Tuning a minibinder against a hemerythrin-like protein

The target is a hemerythrin-like domain-containing protein from Micromonosporaceae, possibly one domain of a longer chain: MEAFQTIVSPDIVDVLRAEHLRIRQLCDDVRDQKRGALAALRHAVHLHQLGESAVAHPAVRNSGPAGDAIARACQAQGAELERTVTELERRGFDDGLAAVNRALLDHVTRQERDEFPLLRRHVSTQRLHMMSGTMHDVRVMAG

The starting design is a 63-residue minibinder: MLSAEEIAELIEAYYAIKESDPDLSDEEMFTRLVESVSHIYDLEKTPAGREFLRRLLERMRRR

In silico complex, binder last:
């Protein structure tokens, strides 16, 4: 109890940052034409956007008018990312992957600069950890 | 059809009800959950909504 030996678990920001890294790696795997990489990228991006919509954007929106604007911008960028992944094959490999990489960079940059700091400022540490569990449950129920 | 945010709201409502009244039956939990989110959806009025709530309760019990 003293020094409270908590099993270190990731909060919602840690989880979403890790997902950014995994999605980047999957984009590289698609570039390298690894078997199954495109399907894995589609799935990872879908679950990423589903989770952010479930817990992250609402919490940021509820922090006030500035948070509302930031959450809407990040949501639009996440939707754009998912659309570029969906359209990758139709656009052609080179142009499609370039569009995905551009959308990913824009989304990650905005979230990590603007959205995630707001979460940690306005949401308690305990709540941030609970949100990662809720996100998991949403993905189970909606996936 | 529930949005991701609405599903999260239901899950959080479940947690809050369970914390307040940990010994509720599944039927009592279903009623309380519907009441807690009725301002958003009439989930019990469609077969899909009722099935979603049943799946949710089964999922949460397994945790």
């Amino acid at each position: 109890m003293e020094a409270f030996q908590t099993i270190v678990s990731p909060d919602i920001v840690d989880v979403l940052r890790a997902e950014h890294l995994r999605i980047r790696q999957l984009c590289d795997d698609v570039r390298d034409q690894k078997r199954g990489a495109l399907a894995a990228l589609r799935h990872a991006v879908h679950l990423h956007q589903l989770g952010e919509s479930a817990v992250a954007h609402p919490a940021v929106r509820n922090s006030g008018p500035a948070g509302d604007a930031i959450a809407r911008a990040c949501q639009a960028q996440g939707a754009e990312l998912e659309r570029t992944v969906t359209e990758l094959e139709r656009r052609g490999f080179d142009d499609g992957l370039a569009a995905v990489n551009r959308a990913l960079l824009d989304h990650v940059t905005r979230q990590e600069r603007d959205e995630f700091p707001l979460l940690r400022r306005h949401v308690s540490t305990q709540r941030l950890h609970m949100m990662s569990g809720t996100m998991h449950d949403v993905r189970v129920m909606a996936g | 059809m529930l949005s991701a945010e609405e599903i999260a709201e239901l899950i959080e409502a479940y947690y809050a009800i369970k914390e307040s009244d940990p010994d509720l039956s599944d039927e009592e939990m279903f009623t309380r959950l519907v009441e807690s989110v009725s301002h958003i959806y009439d989930l019990e009025k469609t077969p899909a909504g009722r099935e979603f709530l049943r799946r949710l309760l089964e999922r949460m019990r397994r945790r």

The target site is helical, with one stretch from Leu50 to Arg61 and another from Arg127 to Ala142. The binder's first helix lies across both, while its third helix and tail reach the area around target Asp137 and Met141. Nothing here is measured in a lab: the structures are computed, and each effect is judged from the predicted interface. Every candidate is built on, and compared with, the best design so far, which I call the template.

Problem: Would p.Tyr15Lys, p.Ala16Val and p.Arg59Glu together be considered affinity-maturing?

Solution: No, predicted affinity stays about flat, and the template is unchanged. In the first helix, Lys15 turns a hydrogen bond with target Asp137 into a salt bridge, and position 16 stays off the interface. In the third, Glu59 still rests on target Val140 and Met141 but loses arginine's bonds to His136 and Asp137. Gain and loss may cancel.

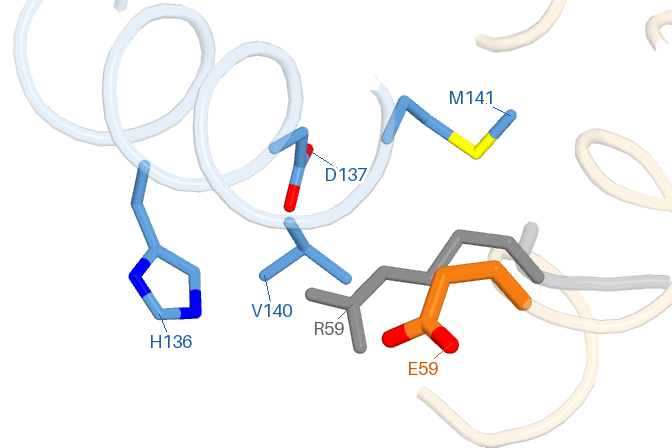
The p.Arg59Glu replacement near target His136, Asp137, Val140 and Met141, with the old side chain gray, the new one orange and target residues blue. These views use one predicted model apiece and draw its polar contacts as dashes; the text counts only contacts that most of the models share.

Problem: Would you keep or drop a candidate with p.Ile11Gln and p.Arg63Glu?

Solution: Drop it; predicted binding suffers badly. The model finds no reliable placement for the binder. Ile11 had nestled against target Asp137 and Val138, and Arg63, in the tail, had paired with Asp137. A polar group in a packed position or an acid facing an acid could be responsible.

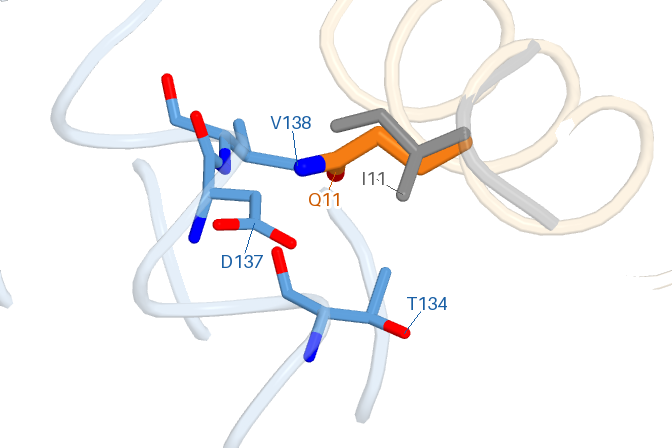
p.Ile11Gln laid onto the earlier pose, near target Thr134, Asp137 and Val138.

Problem: Do p.Ile11Val and p.Tyr15Asp tend to improve or spoil binding?

Solution: They improve predicted binding, and both enter the template. The shorter Val11 touches target Thr134 and Asp137, giving up Val138, while binder Ile7 gains target Met141. Asp15 makes no lasting contact, and binder Glu12 loses its hydrogen bond to target Thr134. The first helix may sit more comfortably with less bulk, though the contacts do not clearly explain the gain.

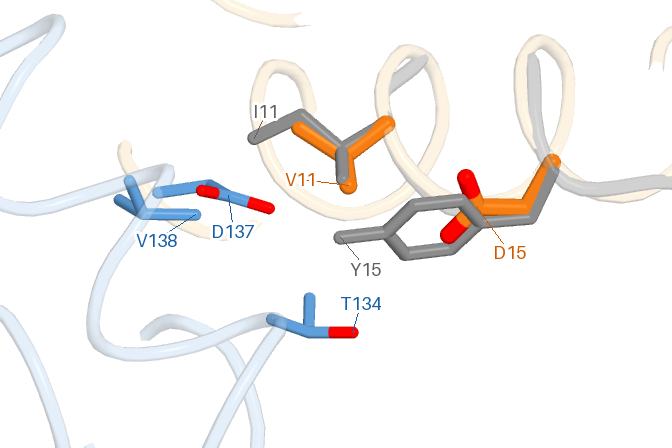
p.Ile11Val and p.Tyr15Asp near target Thr134, Asp137 and Val138.

Problem: Would ordering p.Lys18Ser with p.Arg59Tyr give me a better binder?

Solution: No, a much worse one is predicted. Position 18 has no stable contact before or after, yet the binder docks differently. Tyr59 lands on target Val55 and Thr134, away from the patch around Asp137 and Met141 that arginine held.

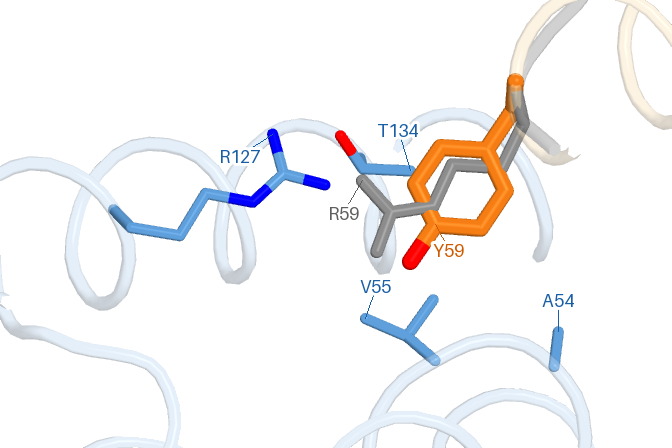
p.Arg59Tyr near target Ala54, Val55, Arg127 and Thr134, with the old binder laid onto the new pose.

Problem: Would p.Tyr41Pro with p.Arg59Tyr count as affinity maturation?

Solution: No, modelled affinity erodes sharply. Loop position 41 stays clear of the target, but the pose changes again, with Tyr59 touching target Thr134 and hydrogen bonding to the Ala54 backbone. In both this candidate and the previous one, losing Arg59 leaves no basic residue at 59 or 15 to pair with target Asp137, which may loosen the original pose.

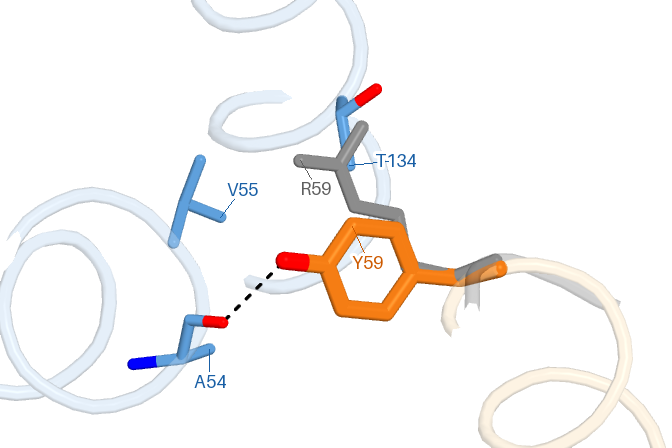
p.Arg59Tyr near target Ala54, Val55 and Thr134, with the old binder laid onto the new pose.

Problem: Would you keep or drop the combination of p.Asp15Arg, p.Thr31Asp and p.Arg59Tyr?

Solution: Keep it; predicted binding improves, and all three join the template. Where Asp15 was idle, Arg15 forms a salt bridge with target Asp137 and a hydrogen bond with Thr134. Tyr59 gives up arginine's salt bridge and its bond to target His136, but hydrogen bonds to Asp137 and lies against it, Val140 and Met141. Asp31, in the second helix, stays away from the target.

Binder Glu12 regains its bond to target Thr134 and Arg63 packs against Asp137, while Ile7 leaves Met141. Arg15 plausibly takes over the charge pairing and lets tyrosine settle here, although no candidate isolates that effect.

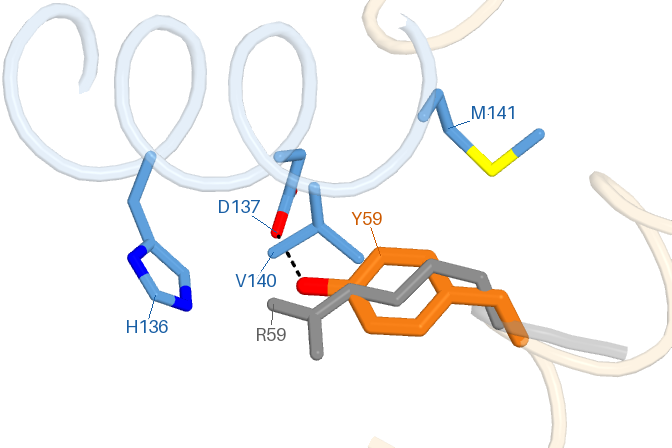
p.Arg59Tyr near target His136, Asp137, Val140 and Met141.

Problem: Could you tell me whether p.Val11Ile and p.Leu56Tyr help or harm binding?

Solution: They harm predicted binding greatly. Ile11 adds contact with target Val138, and Tyr56, in the third helix, keeps leucine's hold on Met141 while adding a hydrogen bond to Asp137. However, binder Ile7 leaves target Ala142 and Arg63 stops packing against Asp137. The larger side chains may crowd their neighbors, so new contacts need not mean a better fit.

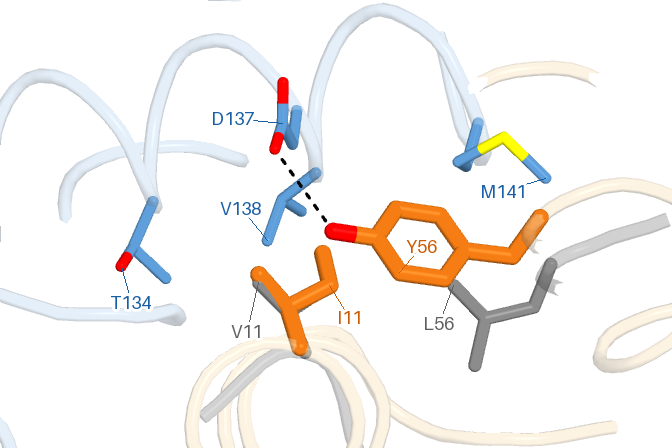
p.Val11Ile and p.Leu56Tyr near target Thr134, Asp137, Val138 and Met141.

Problem: If I order p.Ala8Gly, p.Glu12Phe and p.Arg63Gln together, do I get a better binder?

Solution: No, the prediction is a worse binder. Gly8 only grazes target Ala54, where alanine had packed. Phe12 spreads over target Val55, Arg127, Met130, Met131 and Thr134 but sacrifices glutamate's salt bridge to Arg127 and hydrogen bond to Thr134. Gln63 cannot form the salt bridge to target Asp137, and binder Arg15 loses its bond to Thr134. The added nonpolar contact apparently fails to cover these losses.

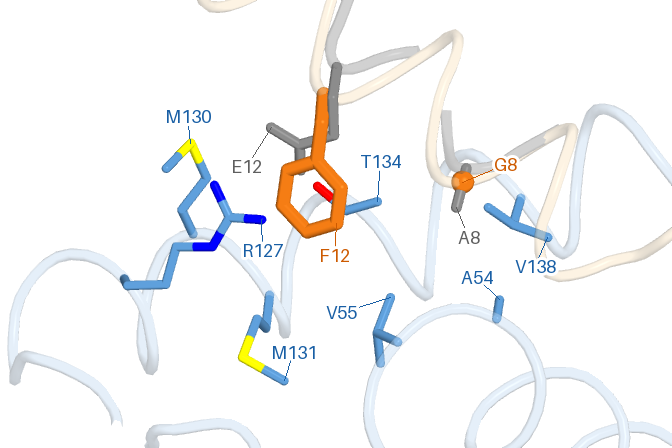
p.Glu12Phe and p.Ala8Gly near target Ala54, Val55, Arg127, Met130, Met131, Thr134 and Val138.

Problem: Is p.Ile7Gln with p.Leu56Tyr an affinity-maturing change?

Solution: No, computed affinity falls. Gln7 keeps target Val138 but loses Ala142, placing an amide on a nonpolar surface. Tyr56 again bonds to target Asp137, and binder Arg63 again loses its packing there, which hints at competition for space. Binder Arg15 moves its hydrogen bond from target Thr134 to the Gly133 backbone.

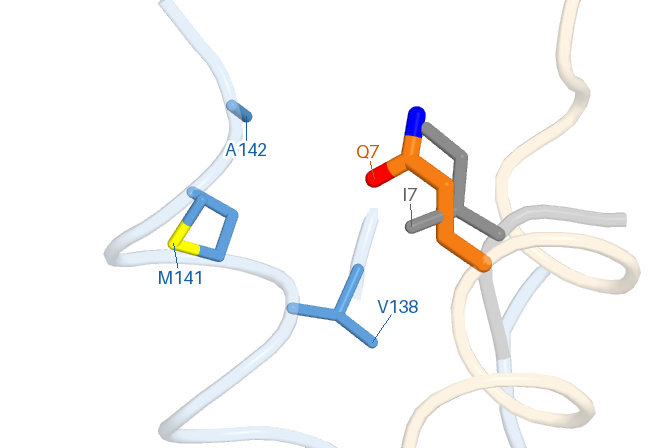
p.Ile7Gln near target Val138, Met141 and Ala142.

Problem: Would you keep or drop a candidate carrying p.Ile7Met, p.Arg55Glu and p.Tyr59Trp?

Solution: Drop it; modelled binding suffers heavily. Met7 adds contact with target Met141, but Glu55 lets go of that residue, whose backbone arginine had hydrogen bonded. Trp59 covers the same surface as tyrosine without the bond to target Asp137, and binder Ala4 slips off target Leu50. The third helix's lost hydrogen bonds are a plausible cause.

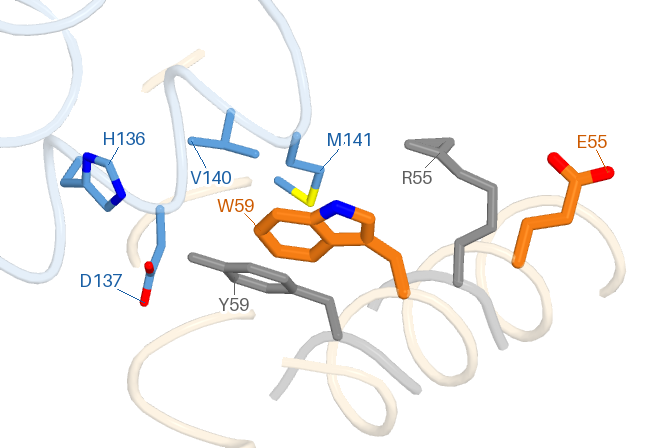
p.Tyr59Trp and p.Arg55Glu near target His136, Asp137, Val140 and Met141.

Problem: Do p.Ser38Arg and p.Tyr59Leu tend to improve binding or spoil it?

Solution: They spoil predicted binding severely, leaving no trustworthy docked arrangement. Ser38, in the second helix, had no regular contact with the target. Leucine lacks the reach and hydroxyl with which Tyr59 bonded to target Asp137, so it is the easier suspect, but an indirect effect of Arg38 remains possible.

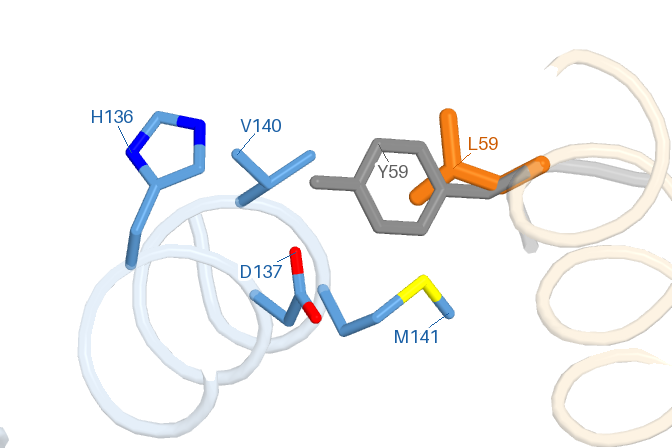
p.Tyr59Leu laid onto the earlier pose, near target His136, Asp137, Val140 and Met141.

Problem: Would an order for p.Glu5Met, p.Leu56Trp and p.Arg63Lys get me a better binder?

Solution: No, it is expected to be far worse. Met5, early in the first helix, keeps target Pro58 but loses the salt bridge to Arg61. Trp56 adds bulk while still touching only target Met141. Lys63 retains the salt bridge to target Asp137 without arginine's packing, and binder Glu12 no longer packs against Thr134. Any of the three could contribute.

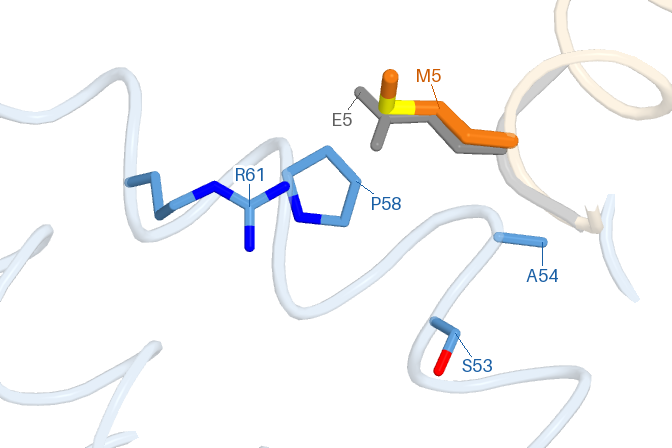
p.Glu5Met near target Ser53, Ala54, Pro58 and Arg61.

Problem: Would p.Ile7Gln with p.Glu12Phe be considered affinity-maturing?

Solution: No, predicted affinity drops steeply. Gln7 again loses target Ala142, and Phe12 trades its polar bonds to Arg127 and Thr134 for a largely nonpolar patch. Binder Arg15 loses its bond to target Thr134, and Arg63 its packing on Asp137. Each replacement has now failed with different partners, suggesting that neither suits its position.

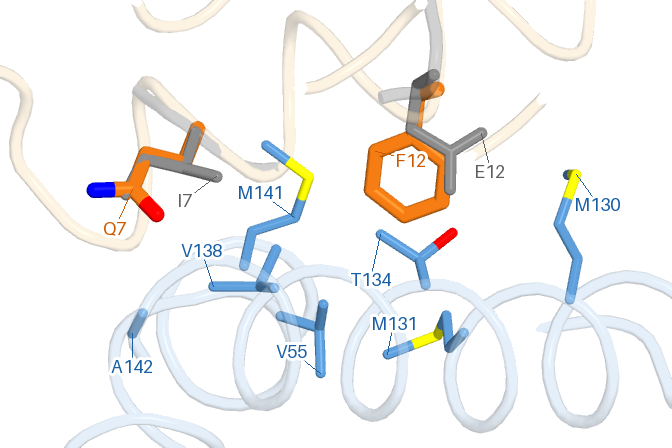
p.Glu12Phe and p.Ile7Gln near target Val55, Met130, Met131, Thr134, Val138, Met141 and Ala142.

Problem: Would you keep or drop p.Phe52Tyr, p.Leu56Phe and p.Tyr59Phe as a set?

Solution: Drop them; computed binding is much poorer. All three third-helix positions still touch target Met141, but Phe59 has no hydroxyl to offer Asp137. Binder Arg55 loses Met141 entirely, and Ile7 loses target Ala142. Extra bulk at 52 and 56 may push these neighbors aside.

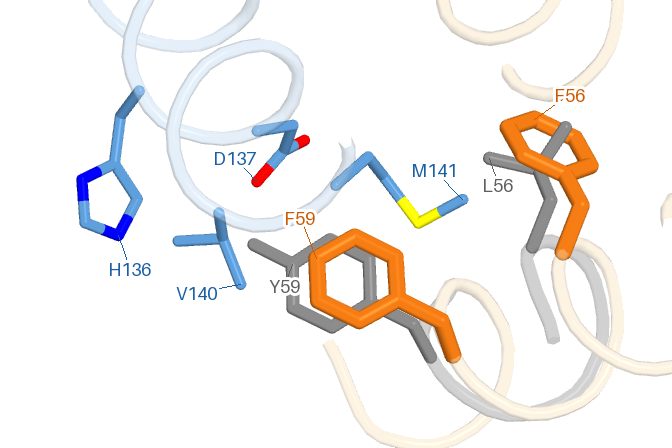
p.Tyr59Phe and p.Leu56Phe near target His136, Asp137, Val140 and Met141.

Problem: Can you tell me whether p.Arg55Asn with p.Tyr59Gln improves or spoils binding?

Solution: The pair spoils predicted binding by a wide margin. The shorter Asn55 merely brushes target Met141 and loses the backbone hydrogen bond. Gln59 bonds to the backbone of target Asp137 and Met141 but no longer packs against Asp137, and binder Ile7 leaves target Ala142. The new bonds seem a poor substitute for arginine's reach and tyrosine's ring.

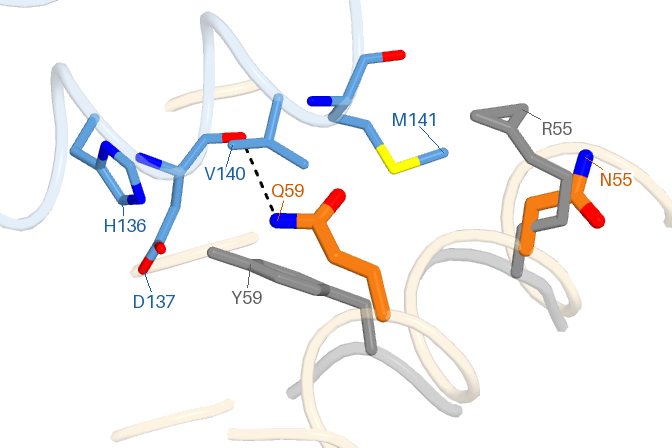
p.Tyr59Gln and p.Arg55Asn near target His136, Asp137, Val140 and Met141.

Problem: Would ordering p.Ala4Arg with p.Leu56Phe give me a better binder?

Solution: No, the model expects a far worse one and cannot place it with confidence. Ala4, at the start of the first helix, had tucked against target Leu50, Ser53 and Ala54, where arginine may not fit. Phe56 also adds bulk where leucine met target Met141, so the blame cannot be separated.

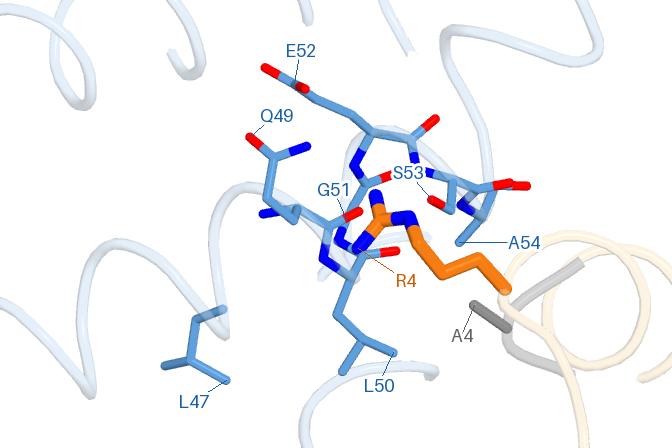
p.Ala4Arg laid onto the earlier pose, near the target stretch from Leu47 to Ala54.

Problem: Would p.Arg15Glu with p.Ser36Ala mature affinity?

Solution: No, predicted affinity erodes dramatically, and no dependable pose emerges. Ser36, in the second helix, lay off the interface, whereas Arg15 bonded to target Thr134 and Asp137. An acid at 15 was tolerated while Arg59 paired with Asp137, so the likely trouble is losing the positive charge now that 59 is tyrosine.

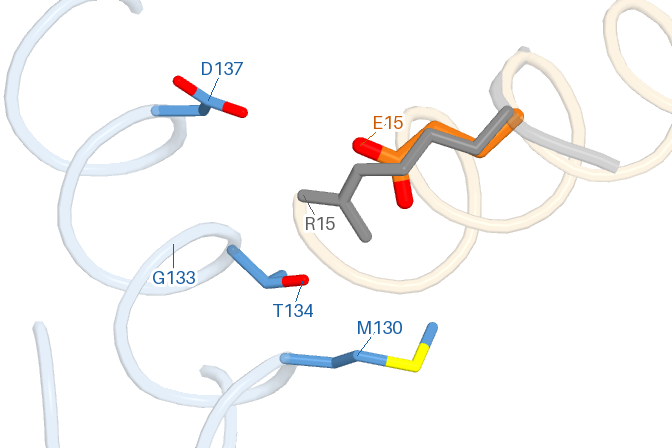
p.Arg15Glu laid onto the earlier pose, near target Met130, Gly133, Thr134 and Asp137.

The best design overall carries p.Ile11Val, p.Tyr15Arg, p.Thr31Asp and p.Arg59Tyr relative to the start. It is predicted to bind better than the starting design, with a confidently modelled interface: MLSAEEIAELVEAYRAIKESDPDLSDEEMFDRLVESVSHIYDLEKTPAGREFLRRLLEYMRRR

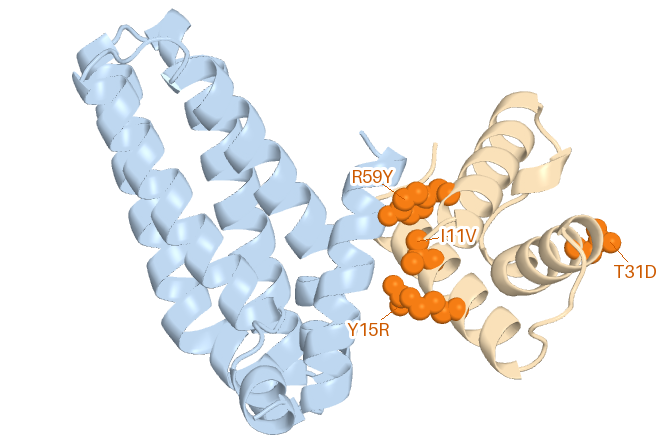
The final complex, with the target pale blue, the binder pale orange and side chains that differ from the start as orange spheres.

So what does this target want? Since replacements always came in groups, these preferences are inferences. Along the binder's first helix, the predictions favor small alanines at 4 and 8 against target Ala54, a nonpolar Ile7 on Val138 and Ala142, and a compact Val11 by Thr134 and Asp137. They also favor binder Glu5 and Glu12, paired with target Arg61 and Arg127.

Target Asp137 appears to be the polar hub, best served by binder Arg15 and Arg63 and the hydroxyl of Tyr59. Target Met141 is the nonpolar hub, surrounded by binder Phe52, Leu56 and Tyr59, with Arg55 reaching its backbone. The predictions argue against aromatic bulk at binder position 56, glutamine at 7 or 11, and trading salt bridges for nonpolar contact. They favor tyrosine at 59 only in the company of Arg15, so avoid leaving both positions without a positive charge.